# Single substitutions in a minibinder against a Chloroflexota VOC domain-containing protein

Target, a VOC domain-containing protein from a Chloroflexota bacterium: MIKAVSALRLAVADVERSLNFYKQLGFQEIPGDGPAREVRSNWFRIRLEKRESERGSTGLRVCISVDDVDDYAKHLKSKRIRISREAAGKSEELVIADPDGYSLLFFATKGIAQKGEASHRPRS

Starting minibinder, 73 residues: HSDGIYVHVDLPVAKLDGKEEYFNIEAPNATVDLWLTDFEDGSAELILILRKGDNVYRRTFPFTKEEVEAARQ

The two are predicted to dock like this:
């Protein structure tokens, strides 16, 4: 039985490029010396592995809470990362693409007061 | 493979022997959203939403503050 999900294995074209990108987003590198690299944001891990298939962008979107969307947007702009700002009710979301076209969305933790609240915010 | 957009997502699961396996999601013409929320009390949750056509599969994986702290190690 599945007990927990706290990591993602992501196939990427260039592991070093993706590693640097996720570090720019604020992920911390988990030390290692293999060809696959790993990063972590608090409790969630992403393992970056060299893609062997011809598959490009997927329908995967990783949505990550941040303390303040406006401050995070300034951070991303300072890294010259193209962002889209989208309204979501009374709040705002930032959408970016990683180097392989995987979608990332950032939203304010402040707007999520109760556990399970995000499950009532359908995204297409 | 079928035509359309393929989602390939590997999500780890714990096994009885303590070794990790990855739960592989591979579906044509589907989308996968992973919602990662950190709460002010130190707890967290992951919400998995798989959408294919008009069908939606949704599951929540909650983490206590203690589990979040353990996962940082």
């Amino acid at each position: 039985m599945i007990k927990a999900v706290s990591a993602l294995r992501l196939a990427v074209a260039d592991v070093e490029r993706s590693l640097n990108f996720y570090k720019q987003l604020g992920f911390q590198e988990i030390p290692g010396d293999g060809p696959a690299r790993e990063v972590r944001s608090n409790w969630f891990r992403i393992r970056l592995e060299k893609r062997e298939s011809e598959r490009g962008s997927t329908g995967l979107r990783v949505c990550i809470s941040v303390d303040d969307v406006d401050d995070y947007a300034k951070h991303l702009k300072s890294k010259r990362i193209r962002i889209s700002r989208e309204a979501a009710g009374k709040s705002e979301e930032l959408v970016i693409a990683d180097p392989d076209g995987y979608s990332l969305l950032f939203f304010a933790t402040k707007g999520i007061a109760q556990k399970g609240e995000a499950s009532h915010r359908p995204r297409s | 493979h079928s035509d359309g957009i393929y989602v390939h997502v590997d999500l780890p699961v714990a096994k009885l022997d303590g070794k990790e396996e990855y739960f592989n999601i591979e579906a044509p013409n589907a989308t996968v959203d992973l919602w990662l929320t950190d709460f002010e009390d130190g707890s967290a949750e992951l919400i998995l939403i798989l959408r294919k056509g008009d069908n939606v599969y949704r599951r929540t994986f909650p983490f206590t503050k203690e589990e979040v702290e353990a996962a940082r190690q």

In the starting design, binder strand 3 paired with the target backbone from G59 to S65. Binder strand 1 lay near the target's N-terminal residues, while strands 4 and 5 and the helix gathered around target W43. All structures and binding outcomes here are computational predictions, not measurements. Each mutant carried one substitution in the binder and was compared with the reference, meaning the best design up to that point.

## 1. F61->M

Binder F61, in strand 5, rested against target I2, A4 and V5. The F61->M substitution was predicted to reduce affinity. M61 made no stable contact with the target, and the binder shifted. A flexible methionine was probably a poor replacement for the broad ring in this pose.

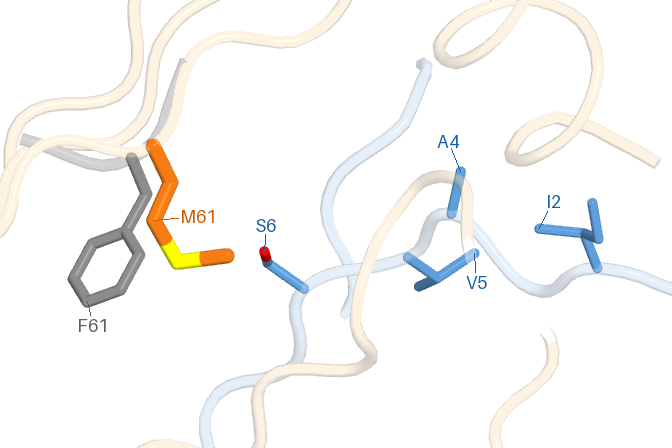
F61->M near target I2, A4 and V5, with the old side chain in gray, the new one in orange and target residues in blue. Dashes in these pictures mark polar contacts in a single prediction; the text follows the consensus of the predictions, so the two can differ.

## 2. L36->Y

Binder L36, in strand 3, sat among target W43, F44, V62 and I64, with its backbone hydrogen-bonded to C63 and S65. Predicted binding for L36->Y was far looser than for the reference. The mutant could not be placed on the target with confidence, so its contacts are unknown. Tyrosine's hydroxyl may have been hard to accommodate in this nonpolar pocket.

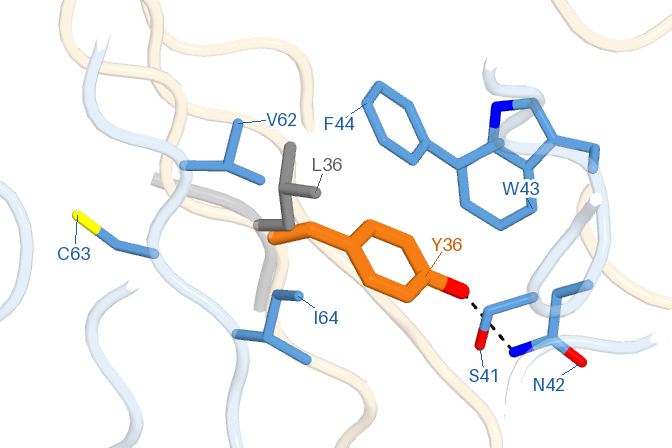
L36->Y with target W43, F44, V62 and I64.

## 3. D38->Y

Binder D38, in strand 3, hydrogen-bonded to target N42 and W43 and, through its backbone, to S65. The D38->Y variant was predicted to bind worse. Y38 hydrogen-bonded to target S41 and only leaned against N42 and W43. The binder moved, and its L36 lost contact with target V62 and a hydrogen bond to S65. New contacts apparently did not compensate for the disturbed strand and the aspartate's lost bonds.

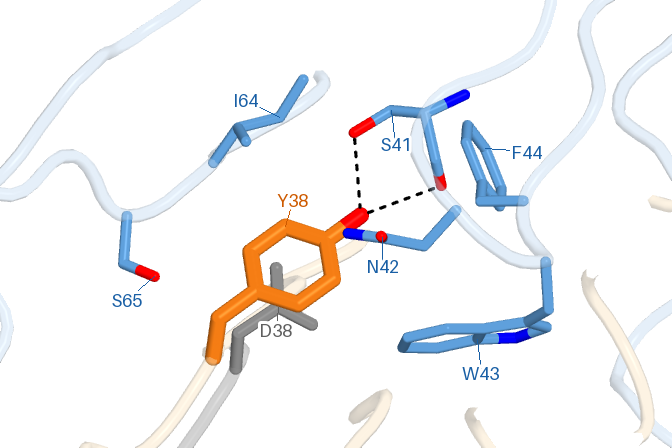
D38->Y with target S41, N42, W43 and S65.

## 4. R58->S

Binder R58, in strand 5, hydrogen-bonded to the backbone of target S119. The binder bearing R58->S performed like the reference in the prediction. S58 only grazed that residue, while binder R51 gained a hydrogen bond to the target R121 backbone. The original bond was probably dispensable or easily replaced.

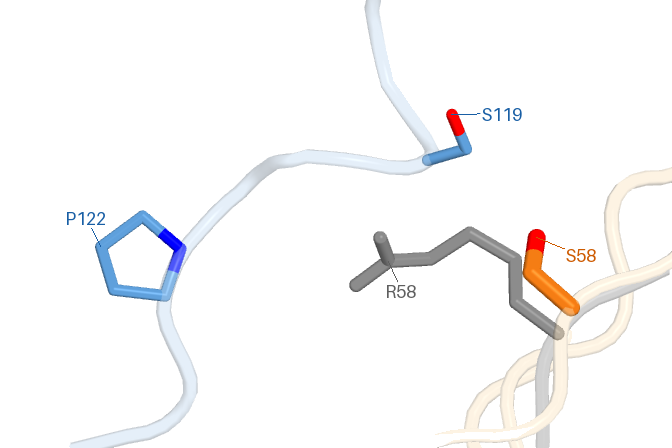
R58->S with target S119 and P122.

## 5. A44->E

Binder A44, in strand 4, lay against target W43. The A44->E variant was a far worse predicted binder than the reference. E44 hydrogen-bonded to target N42 and W43, but binder D38 lost its bonds to both, and the binder was displaced. The larger, second carboxylate seems to have competed with D38 for the same partners.

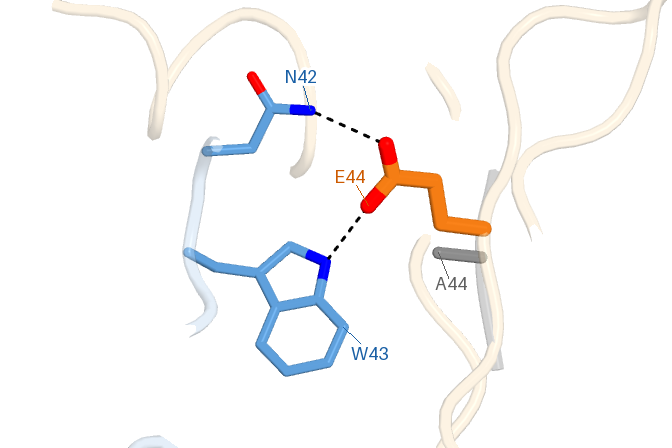
A44->E with target N42 and W43.

## 6. R59->L

Binder R59, in strand 5, made only marginal contact with target I2. The R59->L substitution was neutral with respect to predicted affinity. L59 had no lasting target contact, suggesting that this position contributed little with either side chain.

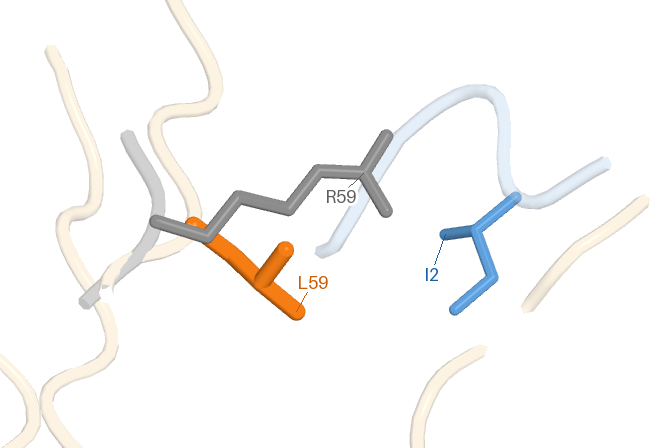
R59->L near target I2.

## 7. I5->T

Binder I5, in the loop before strand 1, brushed target T58. Predicted binding for I5->T was tighter, and this mutant became the reference. T5 itself touched target T58 and G59 only lightly. However, the binder settled differently: its Y6 formed backbone hydrogen bonds with target T58 and G59, and its H8 with S57, while its F61 left target A4 and V5. The benefit probably came from this added backbone pairing, although the contacts do not show why threonine promoted it.

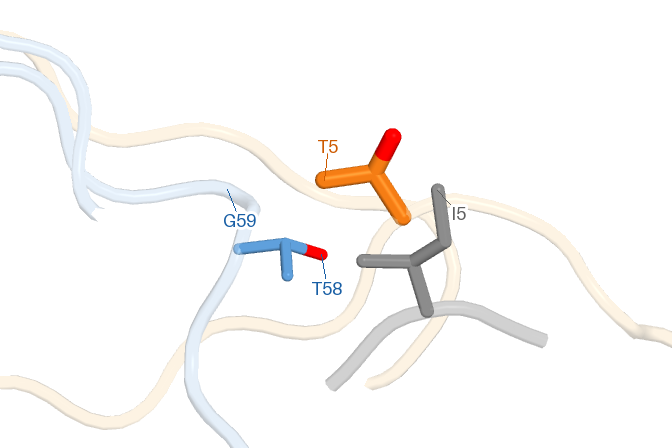
I5->T with target T58 and G59.

## 8. D33->E

In the new reference, binder D33 in strand 3 formed salt bridges with target R61 and R123. The D33->E variant was expected to bind worse. E33 kept only faint contact with the arginines, and binder Y6 lost its backbone bonds to target T58 and G59. With the charge unchanged, the extra methylene probably put the carboxylate out of position.

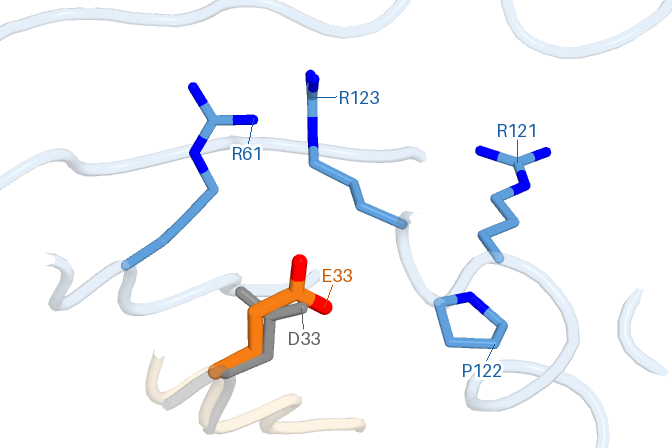
D33->E with target R61 and R123.

## 9. T31->N

Binder T31, in strand 3, nestled against target G59 and R123. The binder bearing T31->N was predicted to underperform the reference. N31 retained just a light contact with G59, and binder Y6 lost its backbone bond to target T58. Threonine's branched side chain, which favors strands, may have fitted this spot better than a more polar amide.

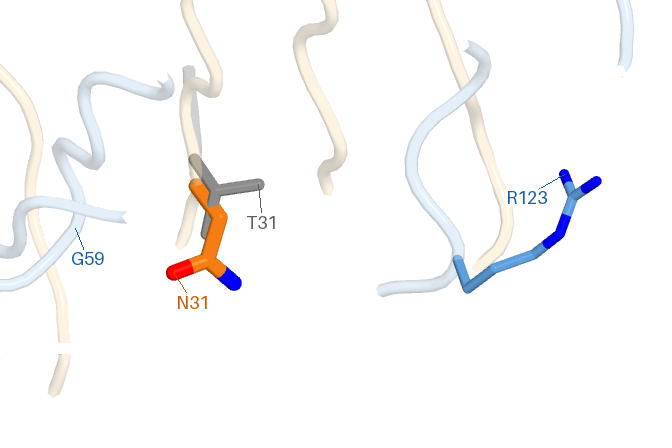
T31->N with target G59 and R123.

## 10. P12->F

Binder P12, in strand 1, skimmed target V5, S6 and A7. The P12->F variant was a better predicted binder and replaced the reference, carrying T5 forward. F12 lay against target V5 and formed a backbone hydrogen bond with A7, and binder L16 gained contact with target A4. Proline lacks an amide hydrogen, so replacing it probably allowed fuller pairing with the target strand.

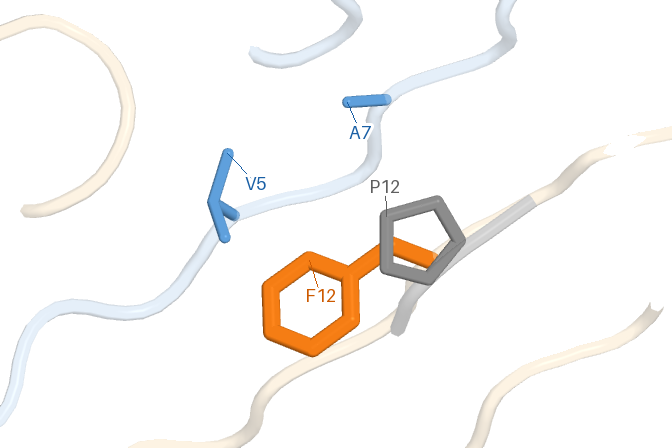
P12->F with target V5 and A7.

## 11. Y6->K

Binder Y6, in strand 1, shared a backbone hydrogen bond with target G59. The Y6->K substitution left predicted affinity about the same, so Y6 was retained. K6 preserved that bond and added one from its backbone to target S57. The position appeared to act mainly through its main chain.

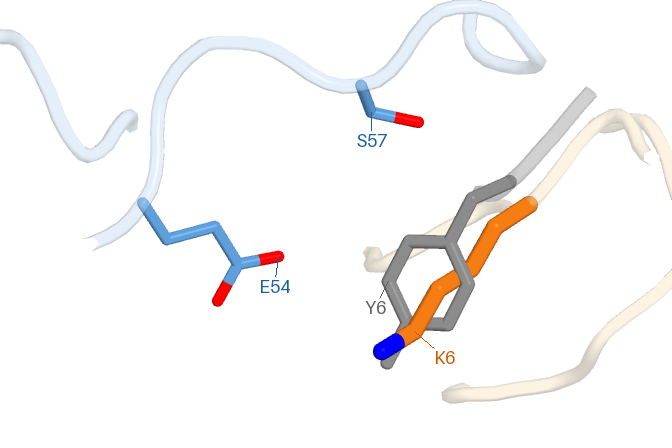
Y6->K with target E54 and S57.

## 12. A70->Q

Binder A70, in the helix, was in slight contact with target K3 and A4. Predicted binding for A70->Q was on par with the reference. Q70 reached along target K3 and hydrogen-bonded to the A4 backbone. At the interface rim, such a bond may offer little over hydrogen bonding to water.

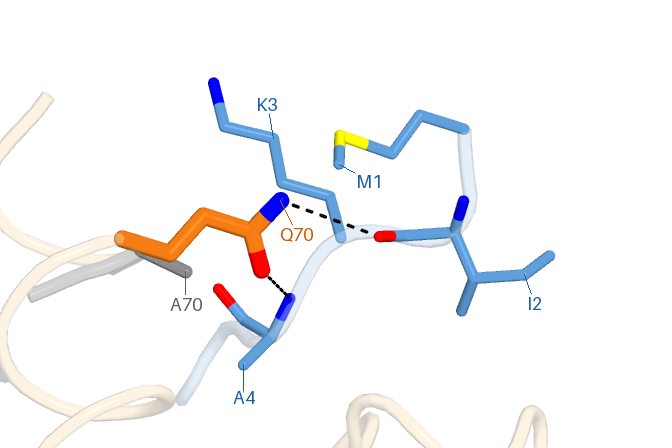
A70->Q with target K3 and A4.

## 13. I49->Q

Binder I49, in strand 4, rested against target H120. The I49->Q variant was predicted to bind about as well as the reference. Q49 had no persistent contact with the target, which suggests that this contact with the target's C-terminal loop mattered little.

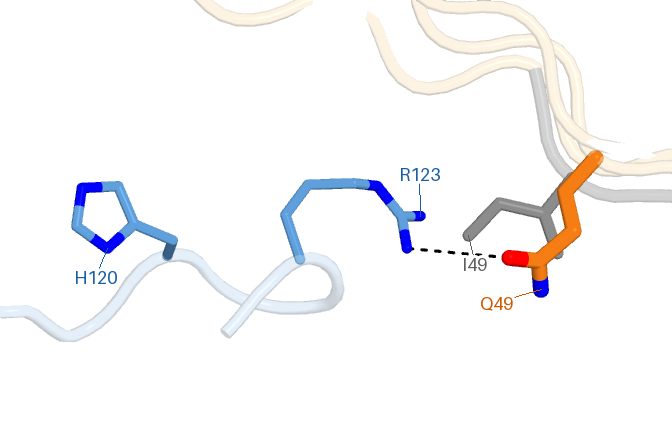
I49->Q with target H120 and R123.

## 14. L36->F

Binder L36 still occupied the pocket formed by target W43, F44, V62 and I64. The binder bearing L36->F performed like the reference in the prediction. F36 kept the backbone pairing with target C63 and S65 and contacted all the pocket residues except I64. Tolerance of this ring points to the hydroxyl as the problem in L36->Y, although the two mutants were made from different references.

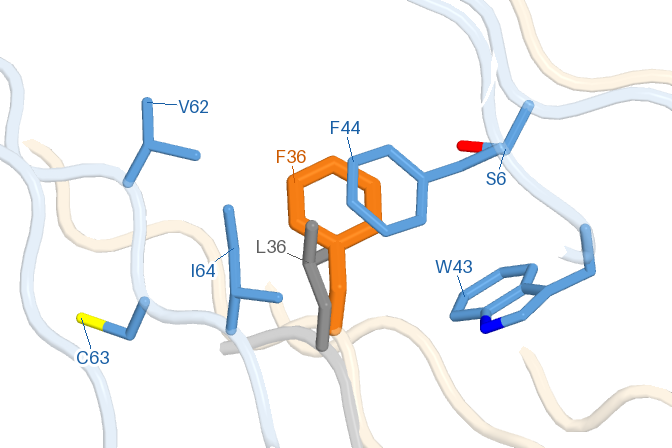
L36->F with target W43, F44, V62 and I64.

## 15. D10->E

Binder D10, in strand 1, engaged target R9 through a salt bridge, side-chain packing and a backbone hydrogen bond. The D10->E variant was as good a predicted binder as the reference. E10 maintained all of these interactions. This ion pair seemed more forgiving of side-chain length than those at binder position 33.

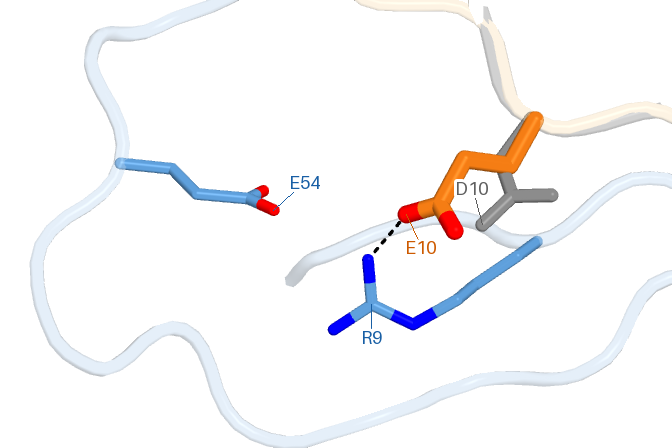
D10->E with target R9 and E54.

## 16. F12->W

Binder F12 contacted target V5 and paired through its backbone with A7. The F12->W substitution was neutral with respect to predicted affinity. W12 lost the V5 contact but kept the backbone bond, supporting the inference that the earlier gain owed more to removing proline than to packing by the ring.

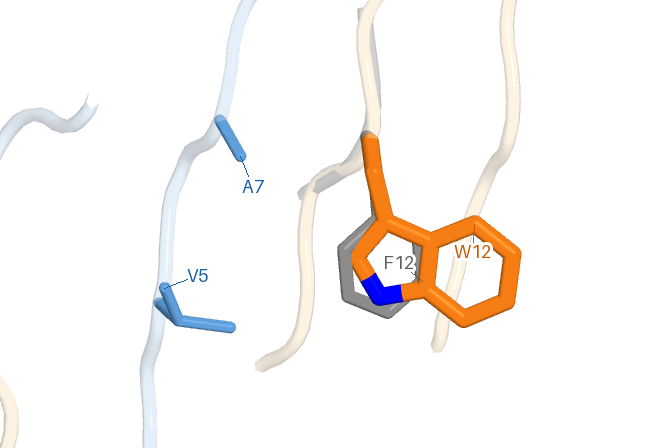
F12->W with target V5 and A7.

## Final design and what the predictions favor

The best design carried I5->T and P12->F. It was predicted to bind far better than the starting design, and its interface was modelled with confidence.

Final sequence: HSDGTYVHVDLFVAKLDGKEEYFNIEAPNATVDLWLTDFEDGSAELILILRKGDNVYRRTFPFTKEEVEAARQ

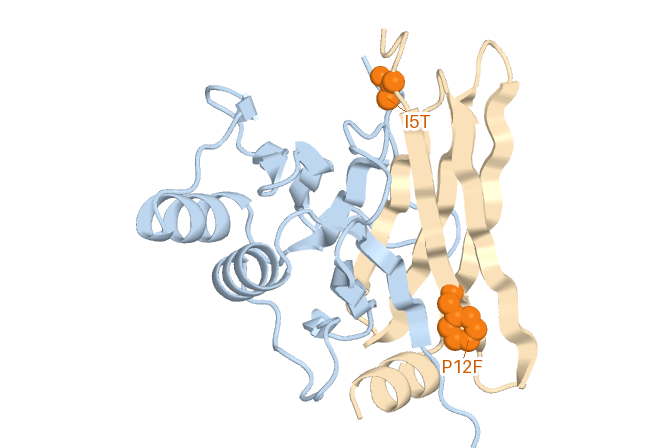
The final complex, with the target in pale blue, the binder in pale orange and the side chains that differ from the start as orange spheres.

The predictions favored backbone pairing along two binder strands. Strand 3 bonded to target G59, R61, C63 and S65, and strand 1 to target V5, A7, R9 and G59. Both retained substitutions added backbone bonds in strand 1, with threonine preferred to isoleucine at binder position 5 and either phenylalanine or tryptophan serving in place of proline at 12.

Among binder side chains, the predictions favored leucine or phenylalanine at 36, in the pocket by target W43 and F44. They also favored aspartate at 38 for target N42 and W43, with a small alanine beside it at 44. Aspartate at 33 suited target R61 and R123, threonine at 31 suited target G59, and either acidic residue at 10 suited target R9. Phenylalanine was preferred to methionine at 61, though only the starting pose was tested.

The changes to avoid, on these predictions, were a hydroxyl in the nonpolar pocket, a bulky ring at binder position 38, a competing carboxylate at 44, a longer acid at 33 and asparagine at 31. The substitutions tried at binder positions 6, 49, 58, 59 and 70 made little predicted difference.